Designing a minibinder against a putative regulatory protein from Streptomyces

Target sequence: MGGQVGWPFLTPHARVLAAIARTPDARIRDIAFACQITERTAHTVVSDLERAGFLTRKRVGRRNHYVLHPERGRCHPAEVRLSVPALLVLLTG

Starting binder: SKKEILRKIEKHFREGEDMYRDWERKNNNDEEYERKLREKREREGDDDDDDDDIEIEDDEGRAEIAQTFILHDILYLSLLRLYANA

Predicted starting complex, target first:
Amino acid sequence: MGGQVGWPFLTPHARVLAAIARTPDARIRDIAFACQITERTAHTVVSDLERAGFLTRKRVGRRNHYVLHPERGRCHPAEVRLSVPALLVLLTG
Amino acid sequence: SKKEILRKIEKHFREGEDMYRDWERKNNNDEEYERKLREKREREGDDDDDDDDIEIEDDEGRAEIAQTFILHDILYLSLLRLYANA
């Protein structure tokens, strides 16, 4: 791997959050392409993030519109402030 | 101290990678999803509509997995920042 072309390796869940932050009306296939994952994986990850509270979505015509809730994602009671907002700032820069 | 931080980074990265591989192995074999997606595109064409209406299994453990992975990534990036500033 040696070279550094972009961000260090992160799990798909963080990468999908960042992709949605950049394009809140992205389709599942657009998220998959941006994150270099399969459409099945992207669909599953978006559903996981929604269930965990990191995002909500509303269908608007042919697309979903996503709203991120970095403060609602529960990682650990004592560590909430460490939290998803800090991750998104680092990833979206 | 910088060497110790690097060791923690490498350990944390490997743990995250192991968790992701285990998750991927468990979720990698959904032929039904792939079939449903293929049938939808044959029936409707490949158009601008989102494919989020394909059913996926709804499992409570999935929310916990997302929380765990996000936490690991946050800690990983925090260690990288600590290393860069050390």
């Amino acid at each position: 791997m040696g070279g550094q072309v972009g961000w260090p390796f992160l799990t798909p869940h963080a990468r999908v959050l960042a992709a949605i932050a950049r394009t809140p009306d992205a389709r599942i296939r657009d998220i998959a392409f941006a994150c270099q994952i399969t459409e099945r994986t992207a669909h599953t990850v978006v559903s996981d993030l929604e269930r965990a509270g990191f995002l909500t979505r509303k269908r608007v015509g042919r697309r979903n519109h996503y709203v991120l809730h970095p403060e609602r994602g529960r990682c650990h009671p004592a560590e909430v402030r460490l939290s998803v907002p800090a991750l998104l700032v680092l990833l979206t820069g | 101290s910088k060497k110790e931080i690097l060791r923690k980074i490498e350990k944390h990265f490997r743990e995250g990678e192991d968790m992701y591989r285990d998750w991927e192995r468990k979720n990698n074999n959904d032929e039904e999803y792939e079939r449903k997606l293929r049938e939808k595109r044959e029936r409707e064409g490949d158009d601008d509509d989102d494919d989020d209406d394909i059913e996926i299994e709804d499992d409570e453990g999935r929310a916990e997995i997302a929380q765990t992975f996000i936490l690991h990534d946050i800690l990983y990036l925090s260690l990288l920042r600590l290393y860069a500033n050390a």

All structures and binding effects described here are predicted by computation, and none has been measured in a laboratory.

Round 1. Phe69, in the binder's third helix, rests against the target's Thr11 and His13. Is binding lost with Phe69Asn? Prediction: No, it is preserved. Asn69 reaches the same residues and hydrogen-bonds to His13, which may offset the loss of the ring. The starting design remains the best design so far.

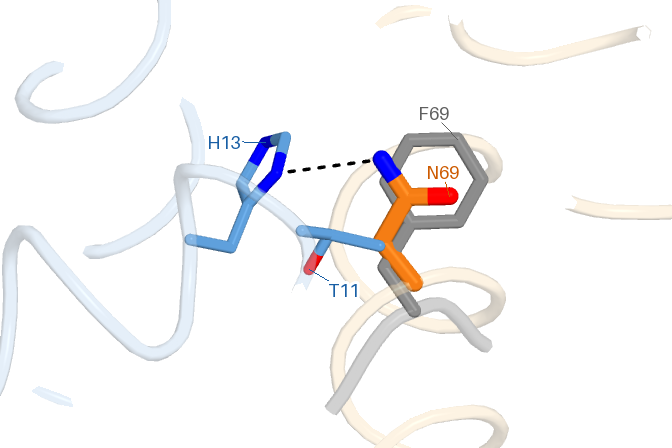
Phe69Asn beside target Thr11 and His13, with the old side chain gray, the new one orange and target residues blue. In every panel, a dashed line is a polar contact in that particular model; a bond that most other predictions lack is treated as absent in the text.

Round 2. How is binding affected by Phe69Ala, which trims the same ring on target Thr11 and His13 to a methyl group? Prediction: It isn't, really. Alanine still touches both, suggesting that bulk is not essential here. Phe69 stays.

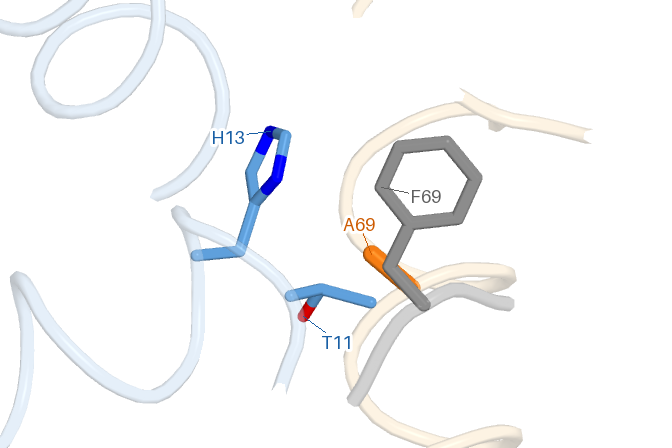
Phe69Ala with target Thr11 and His13.

Round 3. The binder's loop residue Asp58 forms a salt bridge with target Arg51. Does binding go up, go down or stay flat after Asp58Trp? Prediction: Flat. The tryptophan cannot be placed with confidence, so its contacts offer no explanation. The change is not kept.

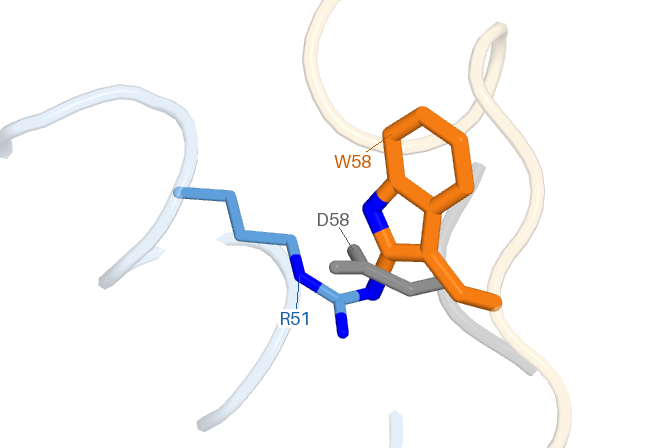
Asp58Trp near target Arg51.

Round 4. In the binder's third helix, Ala66 touches target Asp48, while Leu75 has no lasting contact with the target. If we make Ala66Thr and Leu75Phe, do we lose affinity? Prediction: No, affinity holds. Thr66 also reaches target His13, Leu49, Ala52 and Phe54, but binder Ile70 loses Leu49, so packing may simply be redistributed. Phe75 finds no steady partner, and neither change is kept.

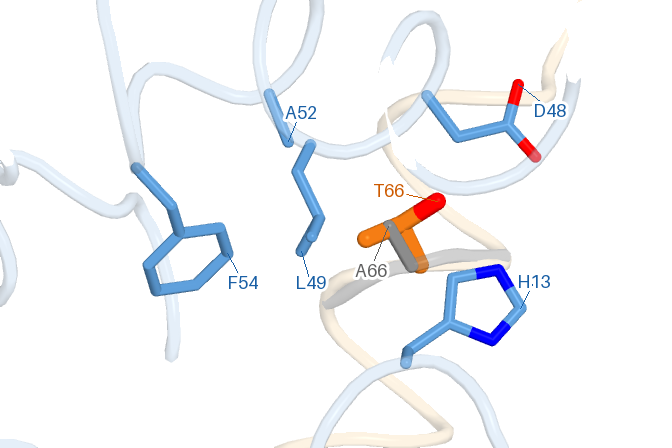
Ala66Thr among target His13, Asp48, Leu49, Ala52 and Phe54.

Round 5. Arg41, in the binder's second helix, pairs with target Glu39 but lies near the like-charged Arg29. Asp73, in the third, hydrogen-bonds to target Thr11 and touches Leu10 and Ala14. Are Arg41Ile and Asp73Thr worth making? Prediction: Not for binding, which stays about level. Ile41 loses attraction and repulsion alike, and these may cancel. Thr73 keeps a hydrogen bond to target Thr11 and packs against Ala14 and Leu87. Both changes are set aside.

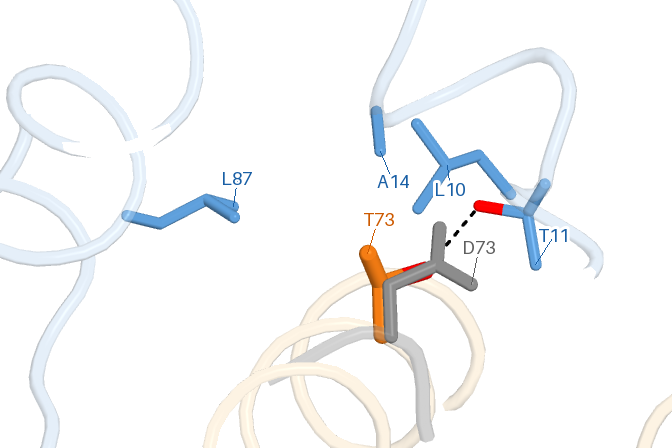
Asp73Thr with target Leu10, Thr11, Ala14 and Leu87.

Round 6. In the binder's third helix, Arg62 makes a salt bridge with target Asp48, and Ala63 lies against target Arg51 and Ala52. How does a variant with Arg62Ala and Ala63Arg compare with the best design so far? Prediction: It binds about as well. Ala62 still touches Asp48, and Arg63 touches Arg51. The salt bridge is gone, though keeping a positive charge nearby may compensate. The pair is not adopted.

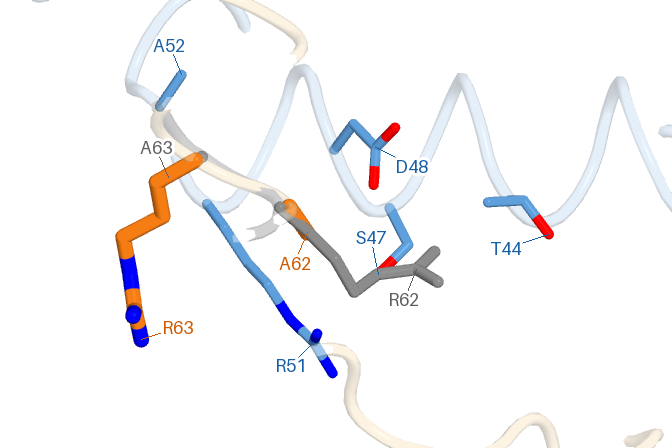
Arg62Ala and Ala63Arg near target Asp48, Arg51 and Ala52.

Round 7. Asn27, in the binder's first helix, hydrogen-bonds through its backbone to target Arg40. Is binding lost with Asn27Glu? Prediction: No, it is maintained. Glu27 forms a salt bridge with Arg40 and a hydrogen bond to target Thr44, perhaps earning no more than it costs to take these polar groups out of water. Asn27 stays.

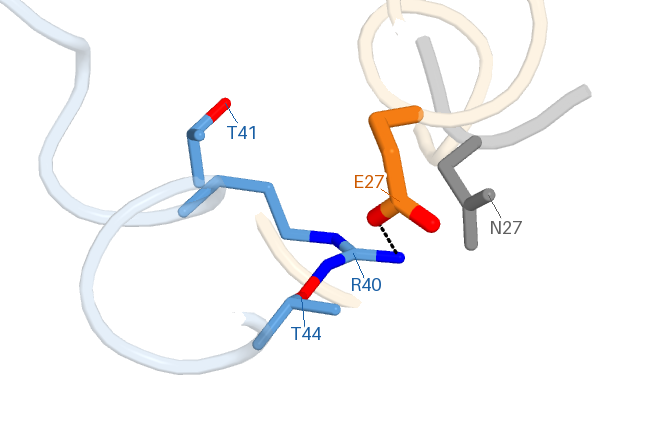
Asn27Glu with target Arg40, Thr41 and Thr44.

Round 8. Tyr33, in the binder's second helix, packs against target Arg40 and His43 and hydrogen-bonds to the latter. Asp51, in the binder's acidic loop, pairs with target Arg29 but sits near the negative Glu39. How is binding affected by Tyr33Phe with Asp51Pro? Prediction: Positively. Phe33 keeps the packing without the hydrogen bond. Pro51 settles against target Ile28 and His43, and its backbone hydrogen-bonds to His43. Relief of repulsion and a stiffer loop could both help, although neither change is tested alone. Both are carried forward.

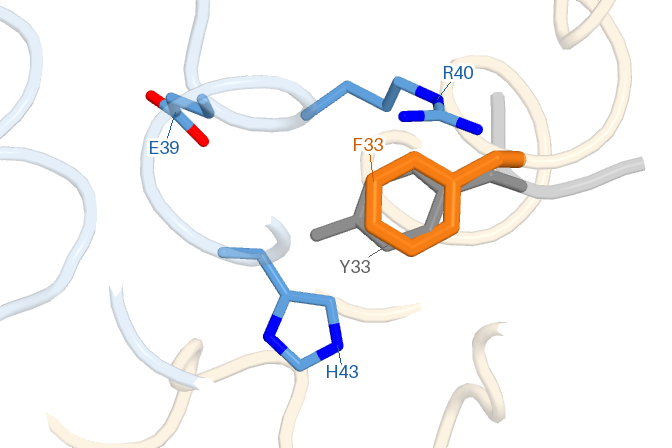
Tyr33Phe with target Glu39, Arg40 and His43.

Round 9. Tyr20, in the binder's first helix, now touches target Phe9 and Pro12. Gln67, in the third, touches target Ala52, Phe54 and Arg74. Is binding up, down or flat after Tyr20Trp and Gln67Arg? Prediction: Up. The larger Trp20 also reaches target Thr41. Arg67 hydrogen-bonds to the backbone of target Ala52 and lies along Ala52, Phe54 and Cys75. Broader packing and the new hydrogen bond may each contribute, and both changes join the best design so far.

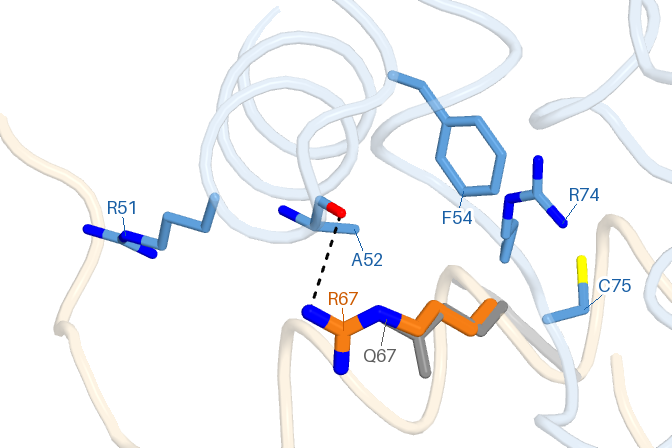
Gln67Arg with target Ala52, Phe54, Arg74 and Cys75.

Round 10. Tyr76, in the binder's third helix, packs against target Leu10. If we make Tyr76Met, do we lose affinity? Prediction: No, we gain it. Met76 contacts target Phe9 as well as Leu10, and binder Trp20 now meets target His13. A flexible, nonpolar chain probably fits this oily loop better than a rigid ring does. Met76 is carried forward.

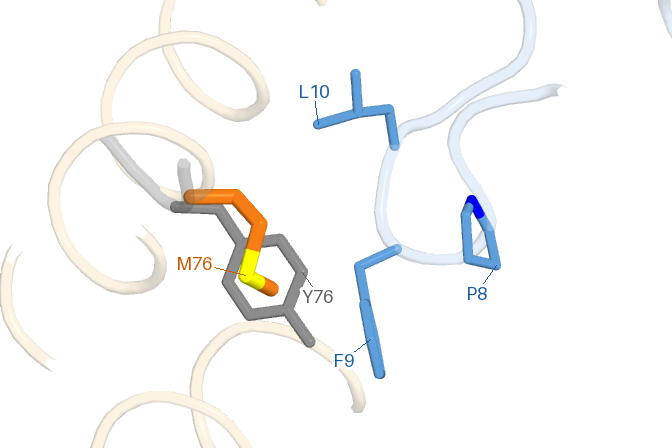
Tyr76Met beside target Pro8, Phe9 and Leu10.

Round 11. Binder Pro51 sits against target Ile28 and His43, and binder Ala63 against target Arg51 and Ala52. Are Pro51Tyr and Ala63Ser worth making? Prediction: Probably not, as binding falls. Tyr51 keeps the packing and hydrogen-bonds to target Glu39, but Ser63 only grazes its neighbors. A looser loop or poorer helix packing could be responsible, and the paired changes cannot separate the two. Both are dropped.

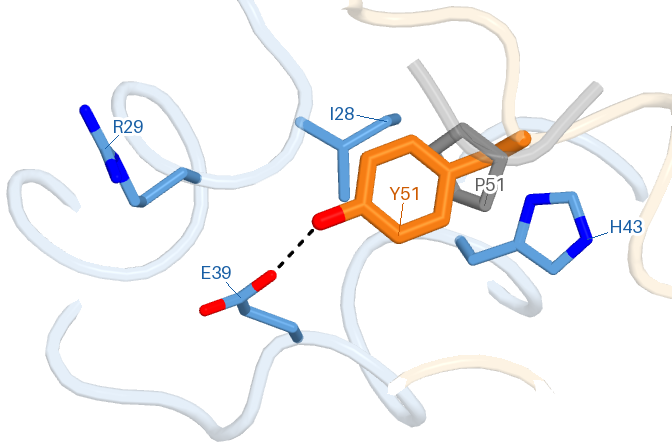
Pro51Tyr with target Ile28, Arg29, Glu39 and His43.

Round 12. Binder Arg62 packs against target Asp48 and pairs with its charge. How does the Arg62Glu variant compare with the best design so far? Prediction: It binds far more weakly. Glu62 makes only glancing contact with target Asp48 and Arg51, and binder Ile56 loses target His43 and Thr44. Replacing attraction to Asp48 with repulsion probably unsettles this region. Arg62 stays.

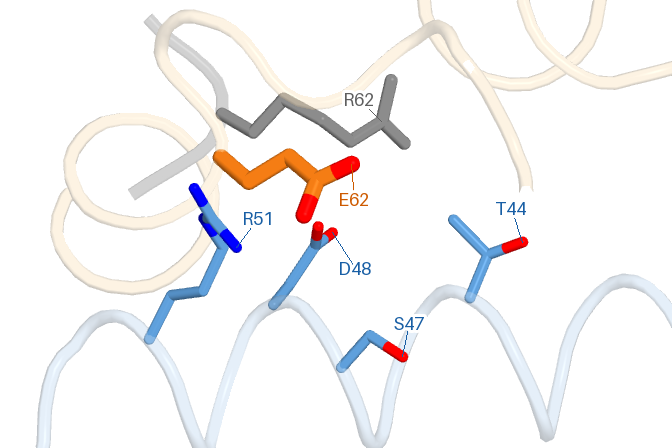
Arg62Glu near target Thr44, Ser47, Asp48 and Arg51.

Round 13. Binder Arg67 hydrogen-bonds to the backbone of target Ala52 and packs against Ala52 and Phe54. Is binding lost with Arg67Gln, which restores the starting residue? Prediction: Yes, it declines sharply. Gln67 instead bonds to the backbone of target Arg74 and touches Cys75. This isolates one change from round 9 and suggests that arginine's hold on Ala52 and Phe54 matters in this design. Arg67 is retained.

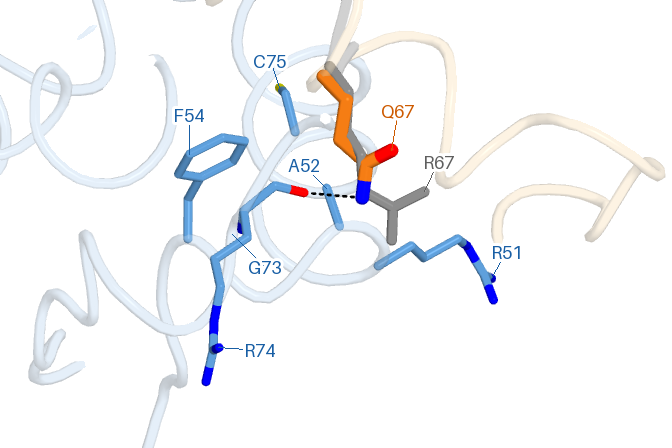
Arg67Gln with target Ala52, Phe54, Arg74 and Cys75.

Round 14. How is binding affected by Arg62Leu, which puts a nonpolar side chain in place of the binder's salt bridge to target Asp48? Prediction: Negatively, and by a wide margin. Leu62 packs against target Asp48 and Arg51 but offers no charge. With round 12, this suggests a need for positive charge nearby, which Arg63 may have supplied when alanine was tolerated in the earlier design of round 6. Arg62 is kept.

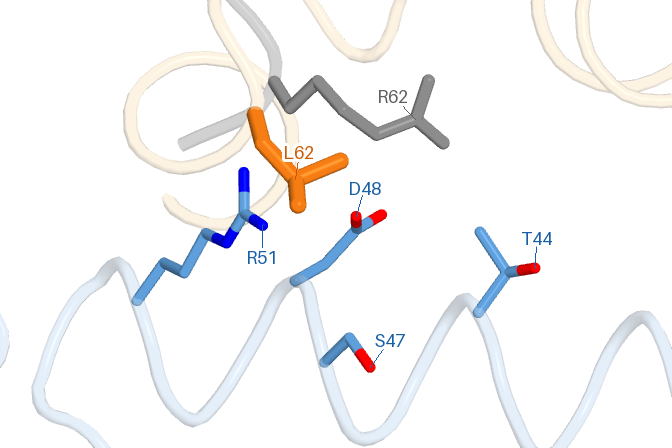
Arg62Leu near target Thr44, Ser47, Asp48 and Arg51.

Round 15. The binder's loop residue Asp59 has no stable contact with the target. Is binding up, down or flat after Asp59Tyr? Prediction: Up. Tyr59 has no stable contact either, and binder Asp58 stops packing against target Arg51, so the contacts do not explain the gain. Tyr59 is carried forward.

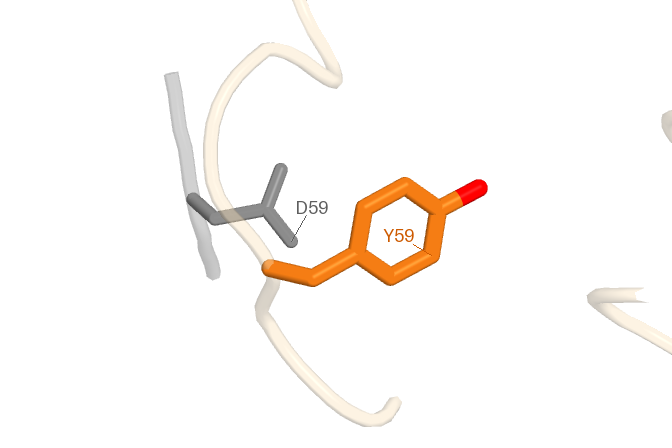
Asp59Tyr, with no target residue close enough to be drawn.

Round 16. Binder Arg62 pairs with target Asp48, close to the like-charged Arg51, and binder Ala66 also touches that aspartate. If we make Arg62Leu and Ala66Arg, do we lose affinity? Prediction: Yes, affinity falls steeply. Neither new residue has a reliable modelled position. Leu62 was already predicted to be costly alone, so Arg66 offers no rescue, though its own effect is unknown. Neither change is kept.

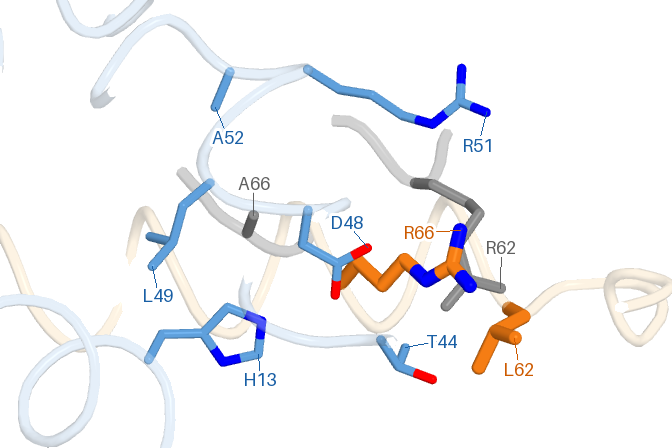
Arg62Leu and Ala66Arg near target His13, Asp48, Leu49 and Arg51.

Round 17. Binder Phe69 still rests on target Thr11 and His13. Is Phe69Leu worth making? Prediction: Probably not, since binding weakens. Leu69 touches only His13. Asparagine and alanine both kept Thr11 and were tolerated, so that contact may matter more than size, although they were tried in the starting design. Phe69 stays.

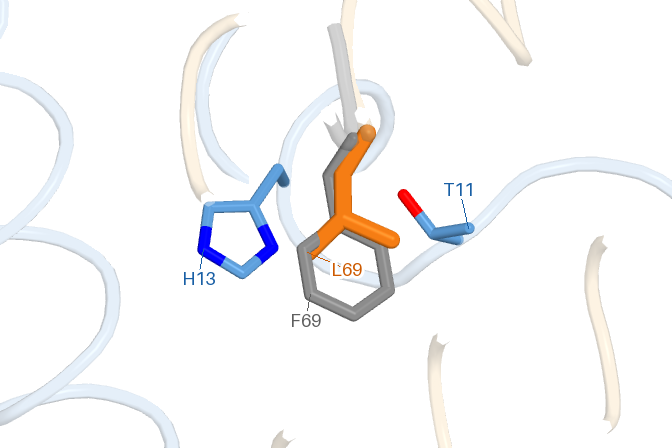
Phe69Leu with target Thr11 and His13.

Round 18. Phe13, in the binder's first helix, packs against target Phe9. How does the Phe13Arg variant compare with the best design so far? Prediction: It binds much the same. Arg13 also lies against Phe9, its long chain perhaps standing in for the ring. The change is not adopted.

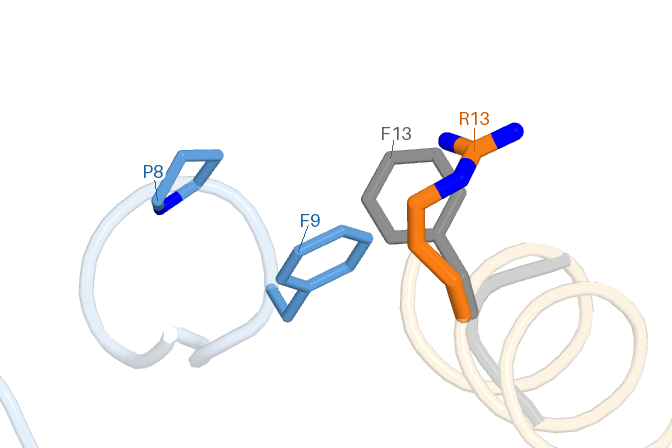
Phe13Arg beside target Pro8 and Phe9.

The best design overall comes from round 15 and is predicted, with a confidently modelled interface, to bind far better than the start. It carries Tyr20Trp, Tyr33Phe, Asp51Pro, Asp59Tyr, Gln67Arg and Tyr76Met.

Final binder: SKKEILRKIEKHFREGEDMWRDWERKNNNDEEFERKLREKREREGDDDDDPDDIEIEDYEGRAEIARTFILHDILMLSLLRLYANA

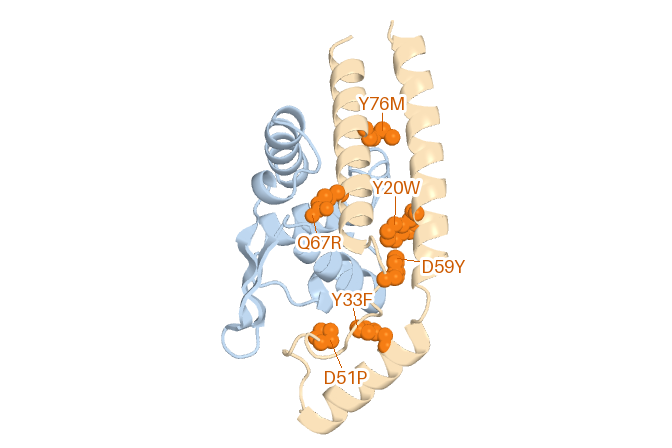
The final complex, with the target pale blue, the binder pale orange and side chains that differ from the start as orange spheres.

What does this target want from a binder? The predictions most clearly favor two arginines in the binder's third helix: Arg62 facing target Asp48, and Arg67 lying along target Ala52 and Phe54. Further along, they favor flexible, nonpolar Met76 against target Phe9 and Leu10. Binder Ile70, Ile74, Leu77 and Leu80 complete this hydrophobic face, though they were never varied, and Asp73 hydrogen-bonds to target Thr11.

Elsewhere, the favored design places the binder's aromatic Trp20 and Trp23 at target Thr41, and Phe33 and Pro51 at target His43. The gains predicted with Trp20, Phe33 and Pro51 all come from paired changes, so their individual value is uncertain. Binder aspartates 47 to 50 and 52 meet a basic patch formed by target Arg27, Arg29, Arg57, Arg59 and Arg62. Binder Tyr59 is favored for reasons the contacts do not reveal.

The predictions argue against glutamate or leucine at binder position 62, glutamine at 67, leucine at 69, and Tyr51 combined with Ser63. They also caution against judging a change by its added contacts, since those at binder positions 27 and 66 bring no computed gain.